# Reading an antibody interface on an archaeal DUF2110 protein

The target is a DUF2110 family protein from Archaea, possibly one domain of it, and the binder is an antibody Fv made of a VH and a VL chain. Every structure and every change in binding described here comes from a computer model, not from an experiment, so whether any of these designs really binds is unknown.

Target: MFPPTTDYTSIPCRVVLEGNPLGPNMDDTTREVRRWVEHEFGEVPEDISVWAEEDEIVQVLIRLSDKVVISDLTWQDEEILEEASLVIRLSNWKPNSIQTRRMPDGLVRFKHRSNEIMLAAKVRAPEWAAALLEEWLMSMKGREIVPKGRAHQISDLKRRRDKLSKTLEQADLASIRGELKIIENRLNSADDRLSGKKA
Starting design, VH then VL: VH: EVKLVESGGGLVQPGGSLTLSCATSGFTFSKYKMYWVRQTPEKRLEWVAYIKVYNDEKYYSDAVKGRFTISRDNAKNTLFLQMSRLKSEDTAVYYCARLLVTRFDYWGQGTSVTVSS VL: DVVMTQTPLSLPVSLGDQASISCRSSQSLLYSDGDDVFHWYLQKPGQSPKLLIYKVSKRFSGVPDRFSGSGSGTDFTLKISRVEAEDLGVYFCSQSLAPNLITFGGGTKLEIK

Folding the sequences together gives this model.
């Protein structure tokens, strides 16, 4: 059973999700989630918000450059392992497009298009859980991206391009092709020397 | 204790097919990315295919894409590699390996595949 | 692809000697918080590869403290302070910048004589 012990009221305007600091004062959970994100997605996250954390389970909301990742993670041997993720490109998200349903085991199913994830119930009504997540999404969509140093930005883009390019060769996913095009456009002149190598 | 045991290797002619199996025990199989990694006769290690935890998304190296199919049966704790249109370049020892985030913390003993006319 | 270049390819040593194996990656392996995705594996004769050192310098369970790893960015080193007969085999370095980008070095054979 994984209901949160925090008592949430039915207050319609209360925001209970806040981002964690990603600087030098980052807590241990946020640090390990950040490392997992960098490995899995090839970029440093711009925001990590904890949905729920209990025992070995960590559920997080992650802002990346053009998408969010909602992940159900588990601690094992001081490492973070992925149980499930729901990926939403911010350009494709429309308000009220996330469906929720309370499950018999007390979790809430969040569904966007054909993909879903089970998260801990933070509020009694599933429509309030959807509103909480969509308020966070709206905040992320409106937020200006904090610039990194130029060398780090180029390194992140190269790593992400390589990962996505290989993924496209191995799995024909239209959303990954779109993301790769965006990265290649941003790397144009800086990557002229990289594009000189034939595959 | 974590245990990985490969089987199904053998001698095949070019253009032939084989299916490899990896029986696992001692861990929650469904929670890990699982890989096939091969070692060529020149002793070089290269990953061949992996299957993701969530949605069972499947990924292949350029050398095998379109010819090999990875799959997993979580009820039987078993990983599979269906190989078709085999080439001499596919001759290798094939290992089943478990990925812990960034590292292969457990490997099977390997099963040998030889492709020769 | 990230190319991992090991030197030497073969390392003959006497028992009790110190041994040193180098690995260089074609691009930086640092994450933003300084941790590397660089690992060492040992394949003893007739066996499969086994994890030896992970995250540059952390010894896997059961690995003696005579093994040490160091390095950062593109240059990494594995040292054995006193070589024993059970240390014979082929050492492989590896990088894991992403699940579909994992590559290995060509191997360094440690042999007595």
């Amino acid at each position: 059973m994984f209901p949160p012990t925090t008592d949430y009221t039915s207050i319609p305007c209360r925001v209970v999700l806040e981002g964690n600091p990603l600087g030098p004062n980052m807590d241990d959970t946020t640090r390990e989630v950040r490392r997992w994100v960098e490995h899995e997605f090839g970029e440093v996250p711009e925001d990590i918000s904890v949905w729920a954390e209990e025992d070995e389970i960590v559920q997080v909301l992650i802002r990346l450059s053009d998408k969010v990742v909602i992940s159900d993670l588990t601690w094992q041997d001081e490492e973070i392992l992925e149980e499930a993720s729901l990926v939403i490109r911010l350009s494709n998200w429309k308000p009220n497009s996330i469906q929720t349903r309370r499950m018999p085991d007390g979790l809430v199913r969040f569904k966007h298009r054909s993909n879903e994830i089970m998260l801990a119930a933070k509020v009694r009504a599933p429509e309030w859980a959807a509103a909480l997540l969509e308020e966070w999404l709206m905040s992320m969509k409106g937020r200006e991206i904090v610039p990194k140093g130029r060398a780090h930005q180029i390194s992140d883009l190269k790593r992400r391009r390589d990962k996505l390019s290989k993924t496209l060769e191995q799995a024909d996913l239209a959303s990954i092709r779109g993301e790769l095009k965006i990265i290649e456009n941003r790397l144009n002149s800086a990557d002229d020397r990289l594009s000189g190598k034939k595959a | 204790e974590v245990k990985l045991v490969e089987s199904g290797g053998g001698l095949v002619q070019p253009g032939g097919s084989l299916t490899l199996s990896c029986a696992t025990s001692g861990f929650t199989f469904s929670k890990y990315k699982m890989y096939w990694v091969r070692q060529t006769p020149e002793k070089r290690l290269e990953w061949v295919a992996y299957i993701k935890v969530y949605n069972d998304e499947k990924y292949y190296s350029d050398a095998v894409k379109g010819r090999f199919t990875i799959s997993r049966d979580n009820a039987k704790n078993t990983l599979f590699l269906q190989m078709s249109r085999l080439k001499s370049e596919d001759t290798a020892v094939y290992y089943c390996a478990r990925l812990l985030v960034t590292r292969f913390d457990y490997w099977g003993q390997g099963t040998s595949v030889t492709v020769s006319s | 692809d990230v190319v991992m270049t090991q030197t030497p390819l073969s390392l003959p040593v006497s028992l009790g000697d110190q041994a040193s194996i180098s690995c260089r990656s074609s691009q930086s392996l640092l994450y933003s918080d300084g941790d590397d995705v660089f690992h060492w594996y040992l394949q003893k004769p007739g066996q499969s590869p086994k994890l030896l050192i992970y995250k540059v310098s952390k010894r896997f369970s059961g690995v003696p403290d005579r093994f040490s790893g160091s390095g950062s960015g593109t240059d990494f080193t594995l040292k054995i302070s006193r070589v024993e007969a059970e240390d014979l085999g082929v050492y492989f370095c590896s990088q894991s910048l992403a699940p579909n980008l994992i590559t290995f070095g060509g191997g360094t054979k440690l042999e007595i004589k």

Numbering simply counts along each chain as shown, so it differs from the usual antibody schemes.

## The site

The target offers three surfaces. The first is a helix carrying R35, E38, H39 and E40. The second is a strand region with E79, L81 and E83. The third is a later helix with K166, T167, E169 and Q170. Charge is plentiful and mixed, with H39 near the middle.

In the starting model, VH K33 and K52 form salt bridges with target E40, and VH R103 with E79. VH L100 packs on L81, and VH T102 on H39. On the other chain, VL D33 and D35 pair with R35, while VL Y31 lies over R35, E38 and H39. Each step below changes one or two residues of the running best, which at first is this starting design.

## CDR-H3 and the light-chain loops

Step 1 makes two swaps, VH L100N in CDR-H3 and VL N100K in CDR-L3. Together they are predicted to impair binding, and the running best stays. VH L100 had packed on target L81, and VL N100 had hydrogen-bonded to T167. The model places neither new side chain with confidence. Polar asparagine is probably a poor partner for greasy L81, but the pair can't be split to say which swap costs more.

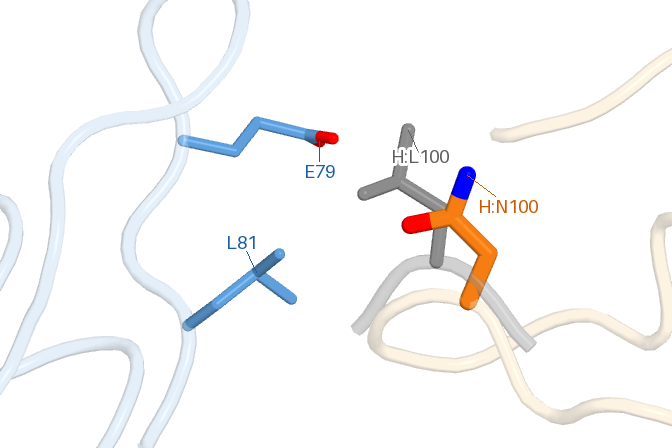
Close-up of VH L100N near target E79 and L81, with the old side chain in gray, the new one in orange and the target's residues in blue. Here and below, any dashes link polar atoms that lie close in one sampled model; the text goes by what most predictions agree on, which may be fewer bonds.

Step 2 is VL Y31W, in CDR-L1. Predicted affinity is about the same, and the running best is kept. Y31 packed on target R35, E38 and H39, whereas W31 packs on E38 alone. Nearby, VL K55 gains packing on E79, while VH R103 loses its packing there and VL S32 loses a backbone hydrogen bond to E38. Tryptophan is still a large aromatic, which may be why the losses cost so little.

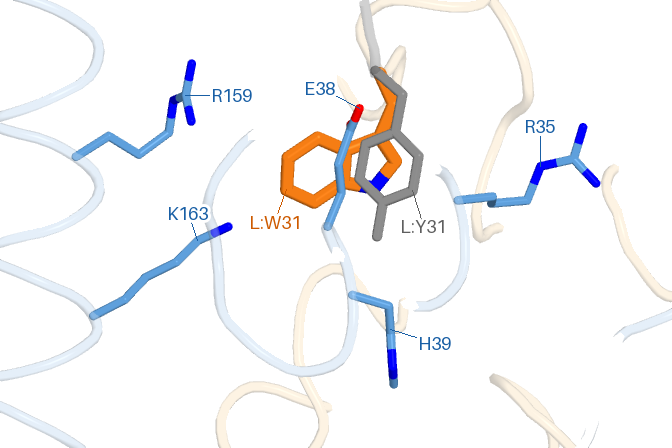
Close-up of VL Y31W with target R35, E38, H39, R159 and K163.

Step 3 is VL S96G, in CDR-L3. The variant is predicted to bind worse, so the running best is unchanged. S96 had made hydrogen bonds to target H39 through both its backbone and its side chain. Glycine has no side chain to offer, and the model shows no dependable contact for it, so the lost polar contact is a likely cause.

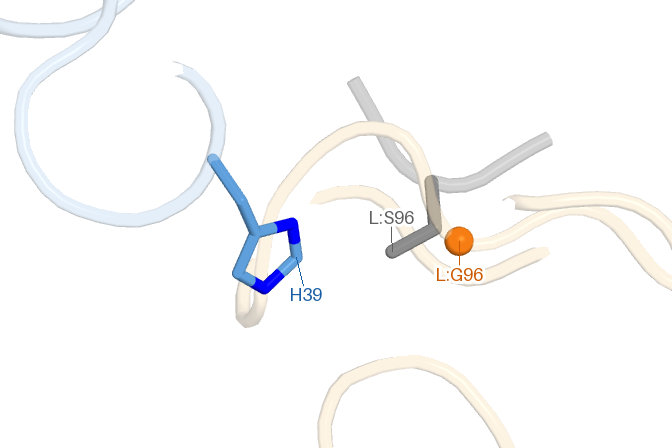
Close-up of VL S96G beside target H39.

## CDR-H2 and the tip of CDR-H3

Step 4 is VH Y54S, in CDR-H2. It is predicted to weaken binding and is set aside. Y54 packed on target A84 and S85, and its side chain hydrogen-bonded to the backbone of E116. The model does not settle on a position for S54. Serine is polar but small, and probably can't replace the surface that the tyrosine ring covered.

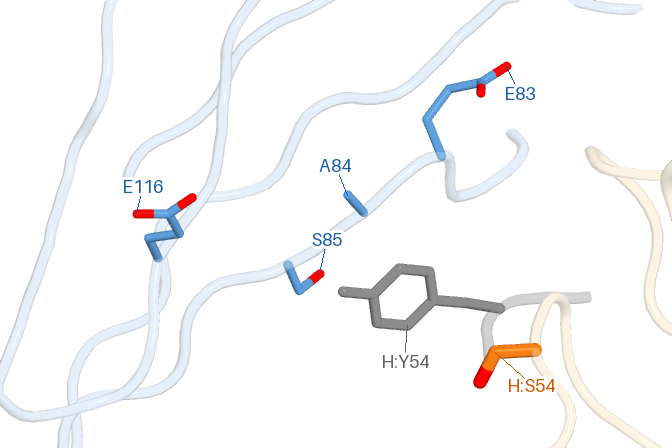
Close-up of VH Y54S with target E83, A84, S85 and E116.

Step 5 is VH T102N, in CDR-H3. Predicted affinity is lower, and the running best stays. T102 packed on target H39, a contact that can't be read with confidence for N102. Asparagine is larger and more polar than threonine, which may suit this spot less well.

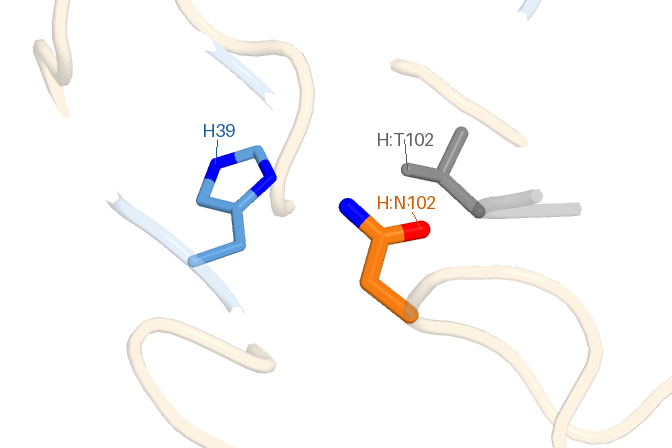
Close-up of VH T102N beside target H39.

## CDR-L2 beside the acidic strand

Step 6 is VL K55R, in CDR-L2. It is predicted to improve binding and becomes the running best. K55 made a salt bridge with target E79 while sitting near the like-charged R35. R55 keeps that bridge and adds a second, to E32. It also packs on R35, although the like charge remains close. VL S32 gains packing on V44 as well. Keeping the positive charge while reaching two acids is the likely benefit.

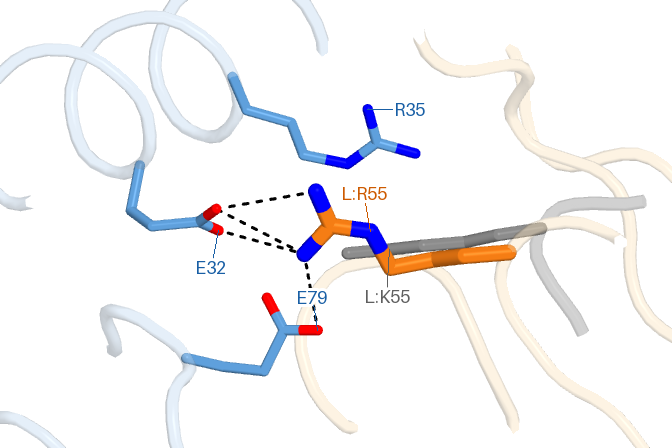
Close-up of VL K55R with target E32, R35 and E79.

## CDR-H2, CDR-H3 and CDR-L3 together

Step 7 pairs VH Y59L, in CDR-H2, with VL S96N, in CDR-L3. The double swap is predicted to bind more weakly, and the running best stays. Y59 had packed on target A171, while L59 packs on Q170. N96 keeps a side-chain hydrogen bond to H39 and packs on it, but loses the backbone hydrogen bond that S96 made. Elsewhere, VL Y31 loses its hydrogen bond to the backbone of H39, and VH E57 comes close to target E40. That last approach sets two negative charges near each other, which may contribute, but neither swap can be blamed alone.

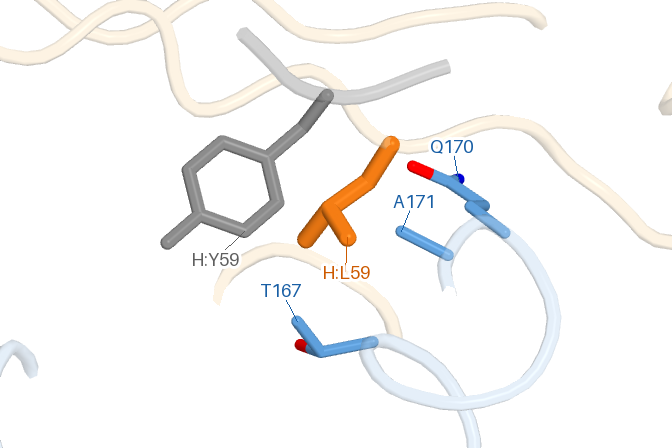
Close-up of VH Y59L with target T167, Q170 and A171.

Step 8 combines VH T102V with VL S96G, two residues that both touch target H39. The combination is predicted to bind much worse and is not carried forward. T102 had packed on H39 and S96 had hydrogen-bonded to it, and the model places neither replacement with confidence. S96G already looked harmful by itself in step 3. Here both swaps also remove a polar group near H39, a plausible reason for the larger drop, though the share due to T102V is not known.

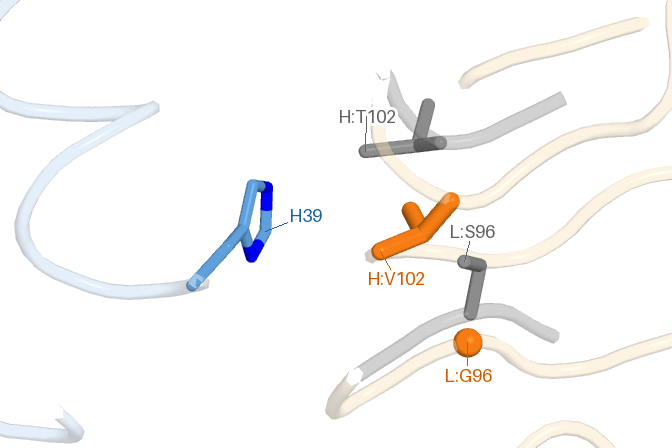
Close-up of VH T102V and VL S96G around target H39.

Step 9 is VL N100H, in CDR-L3. It is predicted to weaken binding greatly, so the running best holds. In the running best, N100 hydrogen-bonds to target Q170 through both backbone and side chain. H100 keeps no consistent contact with the target, and VL S32 loses its packing on V44. Histidine can also hydrogen-bond, so polarity alone doesn't explain the result; its bulkier ring may simply fit less well.

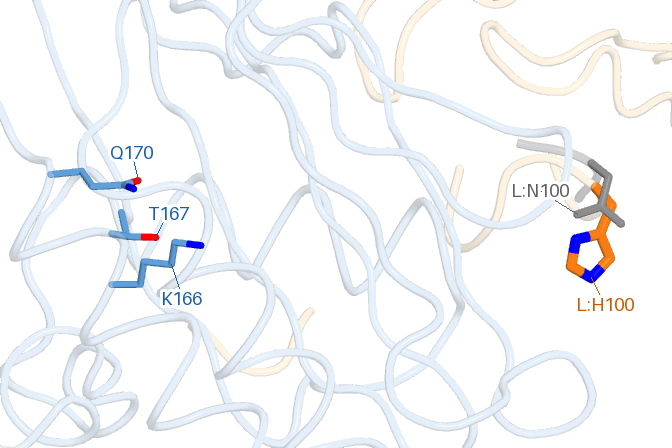
Close-up of VL N100H with target K166, T167 and Q170.

Step 10 joins VH D56N, in CDR-H2, to VH T102R, in CDR-H3. Predicted affinity is much lower, and the running best stays. D56 had no lasting contact with the target to lose, while T102 packed on H39. Neither new side chain is placed reliably. Arginine is far larger than threonine and charged, so it may be hard to fit against H39, but the two swaps were not tested apart.

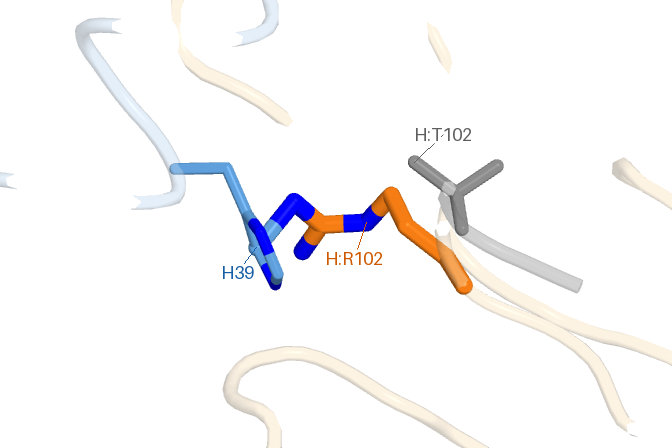
Close-up of VH T102R beside target H39.

## The light-chain contacts around H39

Step 11 pairs VL Y31N, in CDR-L1, with VL P99G, in CDR-L3. Together they are predicted to impair binding severely, and the running best is kept. Y31 packed on target R35, E38 and H39 and hydrogen-bonded to the backbone of H39, and P99 packed on H39 too. The model gives no trustworthy position for either replacement. Both new side chains are smaller, so lost packing is a reasonable inference, with the blame still shared.

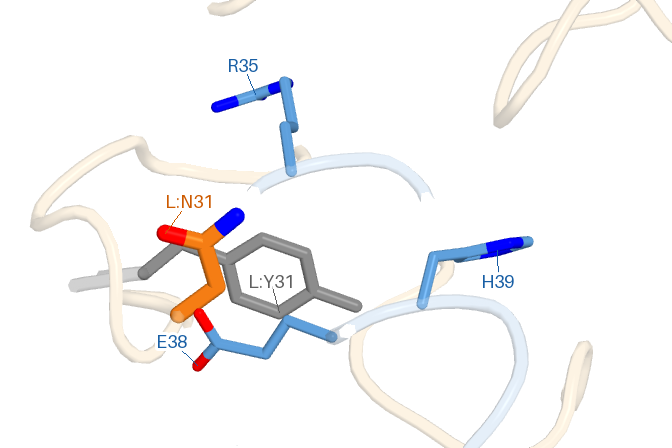
Close-up of VL Y31N, laid onto the earlier design's pose, with target R35, E38 and H39.

## CDR-H3 and CDR-H1 against the acids

Step 12 is VH V101S, in CDR-H3. It is predicted to strengthen binding greatly and becomes the running best. V101 packed on target E79 and made a backbone hydrogen bond to H39. S101 still packs on E79 and now hydrogen-bonds to it, while the backbone bond to H39 disappears, as does the bond from VL Y31 to the backbone of H39. A polar side chain probably suits an acid better than a greasy one, although a single new hydrogen bond hardly accounts for so large a predicted gain.

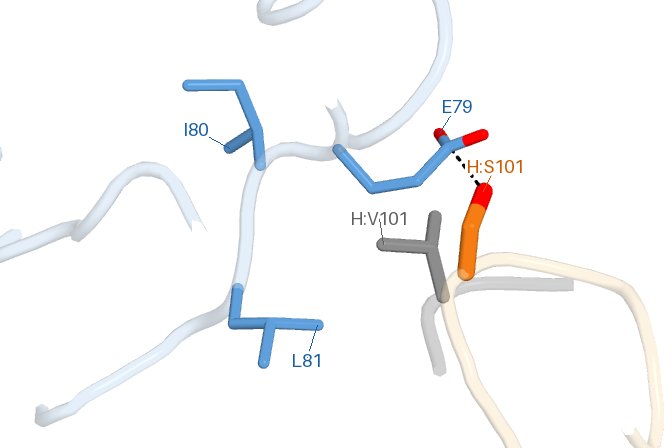
Close-up of VH V101S with target E79, I80 and L81.

Step 13 makes two swaps in VH, K33R in CDR-H1 and L99Y in CDR-H3. The pair is predicted to bind more tightly, and it becomes the running best. K33 made a salt bridge with target E40, while R33 bridges both E40 and E82. L99 made only slight contact with H39, while Y99 hydrogen-bonds to it. VH Y60 also gains a backbone hydrogen bond to Q170, and VL Y31 gains a hydrogen bond to H39, while VL S96 loses its side-chain bond there. Added charge pairing and polarity both look favorable, but the gain can't be divided between them.

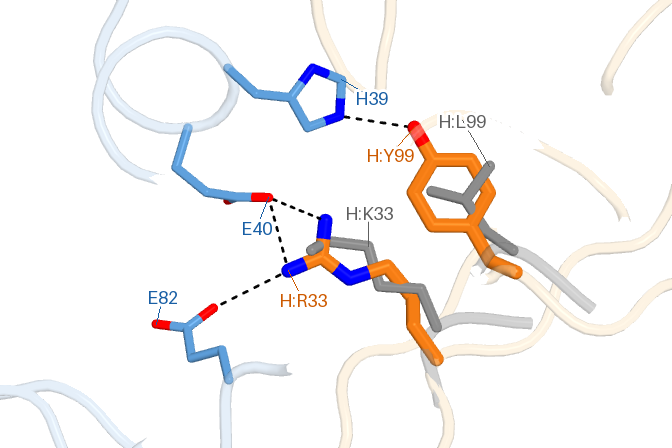
Close-up of VH K33R and L99Y with target H39, E40 and E82.

## CDR-L1 facing R35

Step 14 is VL D33P, in CDR-L1. It is predicted to bind much worse, so the running best stays. D33 packed on target R35 and formed a salt bridge with it, but P33 has no lasting contact. VL S32 also loses its backbone hydrogen bond to E38, and VL N100 trades its hydrogen bond to the backbone of K163 for packing on Q170. Proline carries no charge to pair with R35, which is probably a large part of the loss.

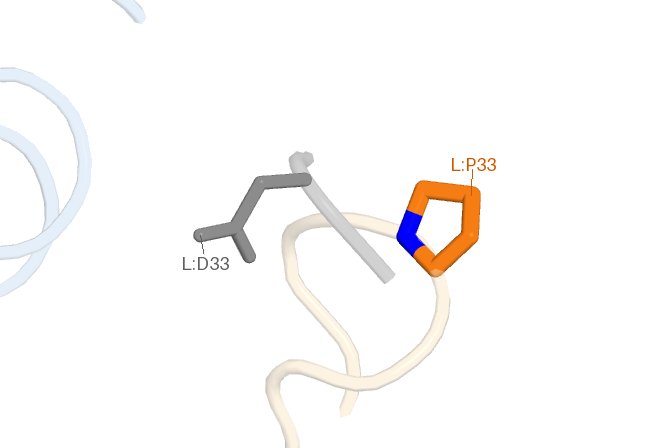
Close-up of VL D33P, with the old binder laid onto the new pose and no target residue near enough to be drawn.

## The overall best

The overall best is the design from step 13. It carries four swaps from the start, VL K55R and VH V101S, K33R and L99Y, and is predicted to bind much better than the starting design.

Final design, VH then VL: VH: EVKLVESGGGLVQPGGSLTLSCATSGFTFSKYRMYWVRQTPEKRLEWVAYIKVYNDEKYYSDAVKGRFTISRDNAKNTLFLQMSRLKSEDTAVYYCARYLSTRFDYWGQGTSVTVSS VL: DVVMTQTPLSLPVSLGDQASISCRSSQSLLYSDGDDVFHWYLQKPGQSPKLLIYRVSKRFSGVPDRFSGSGSGTDFTLKISRVEAEDLGVYFCSQSLAPNLITFGGGTKLEIK

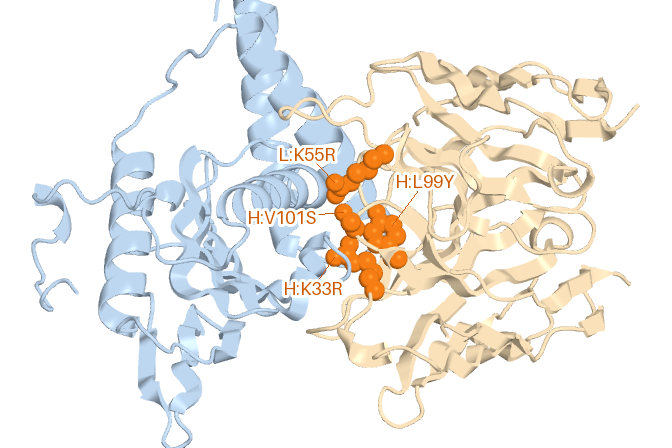
The whole final complex, with the target in pale blue, the binder in pale orange and the side chains that differ from the start as orange spheres.

## What this target wants from a binder

The predictions favor matching charge to the target's acids and to R35. Arginine at VL 55 reaches E32 and E79, and arginine at VH 33 reaches E40 and E82, though the latter was tested only alongside L99Y. VL 33 calls for a negative charge facing R35, and proline there is predicted to be costly.

Around H39, the predictions favor keeping serine at VL 96 and threonine at VH 102. Every replacement tried at either position came out worse, though some only in pairs. VL 31 tolerates tryptophan in place of tyrosine, so a large aromatic seems to be what matters; asparagine fared badly there, but only together with P99G. Tyrosine at VH 99 looks helpful, with the same doubt as its partner at VH 33.

At VH 101, next to E79, a small polar serine is favored over valine. VH 54 wants the broad ring of tyrosine rather than serine. VL 100 is best left as asparagine near T167 and Q170, since histidine is predicted to do much worse and lysine also lost, in a pair. Leucine at VH 100, against L81, and tyrosine at VH 59, near A171, are sensible to keep, but their replacements were never tested alone.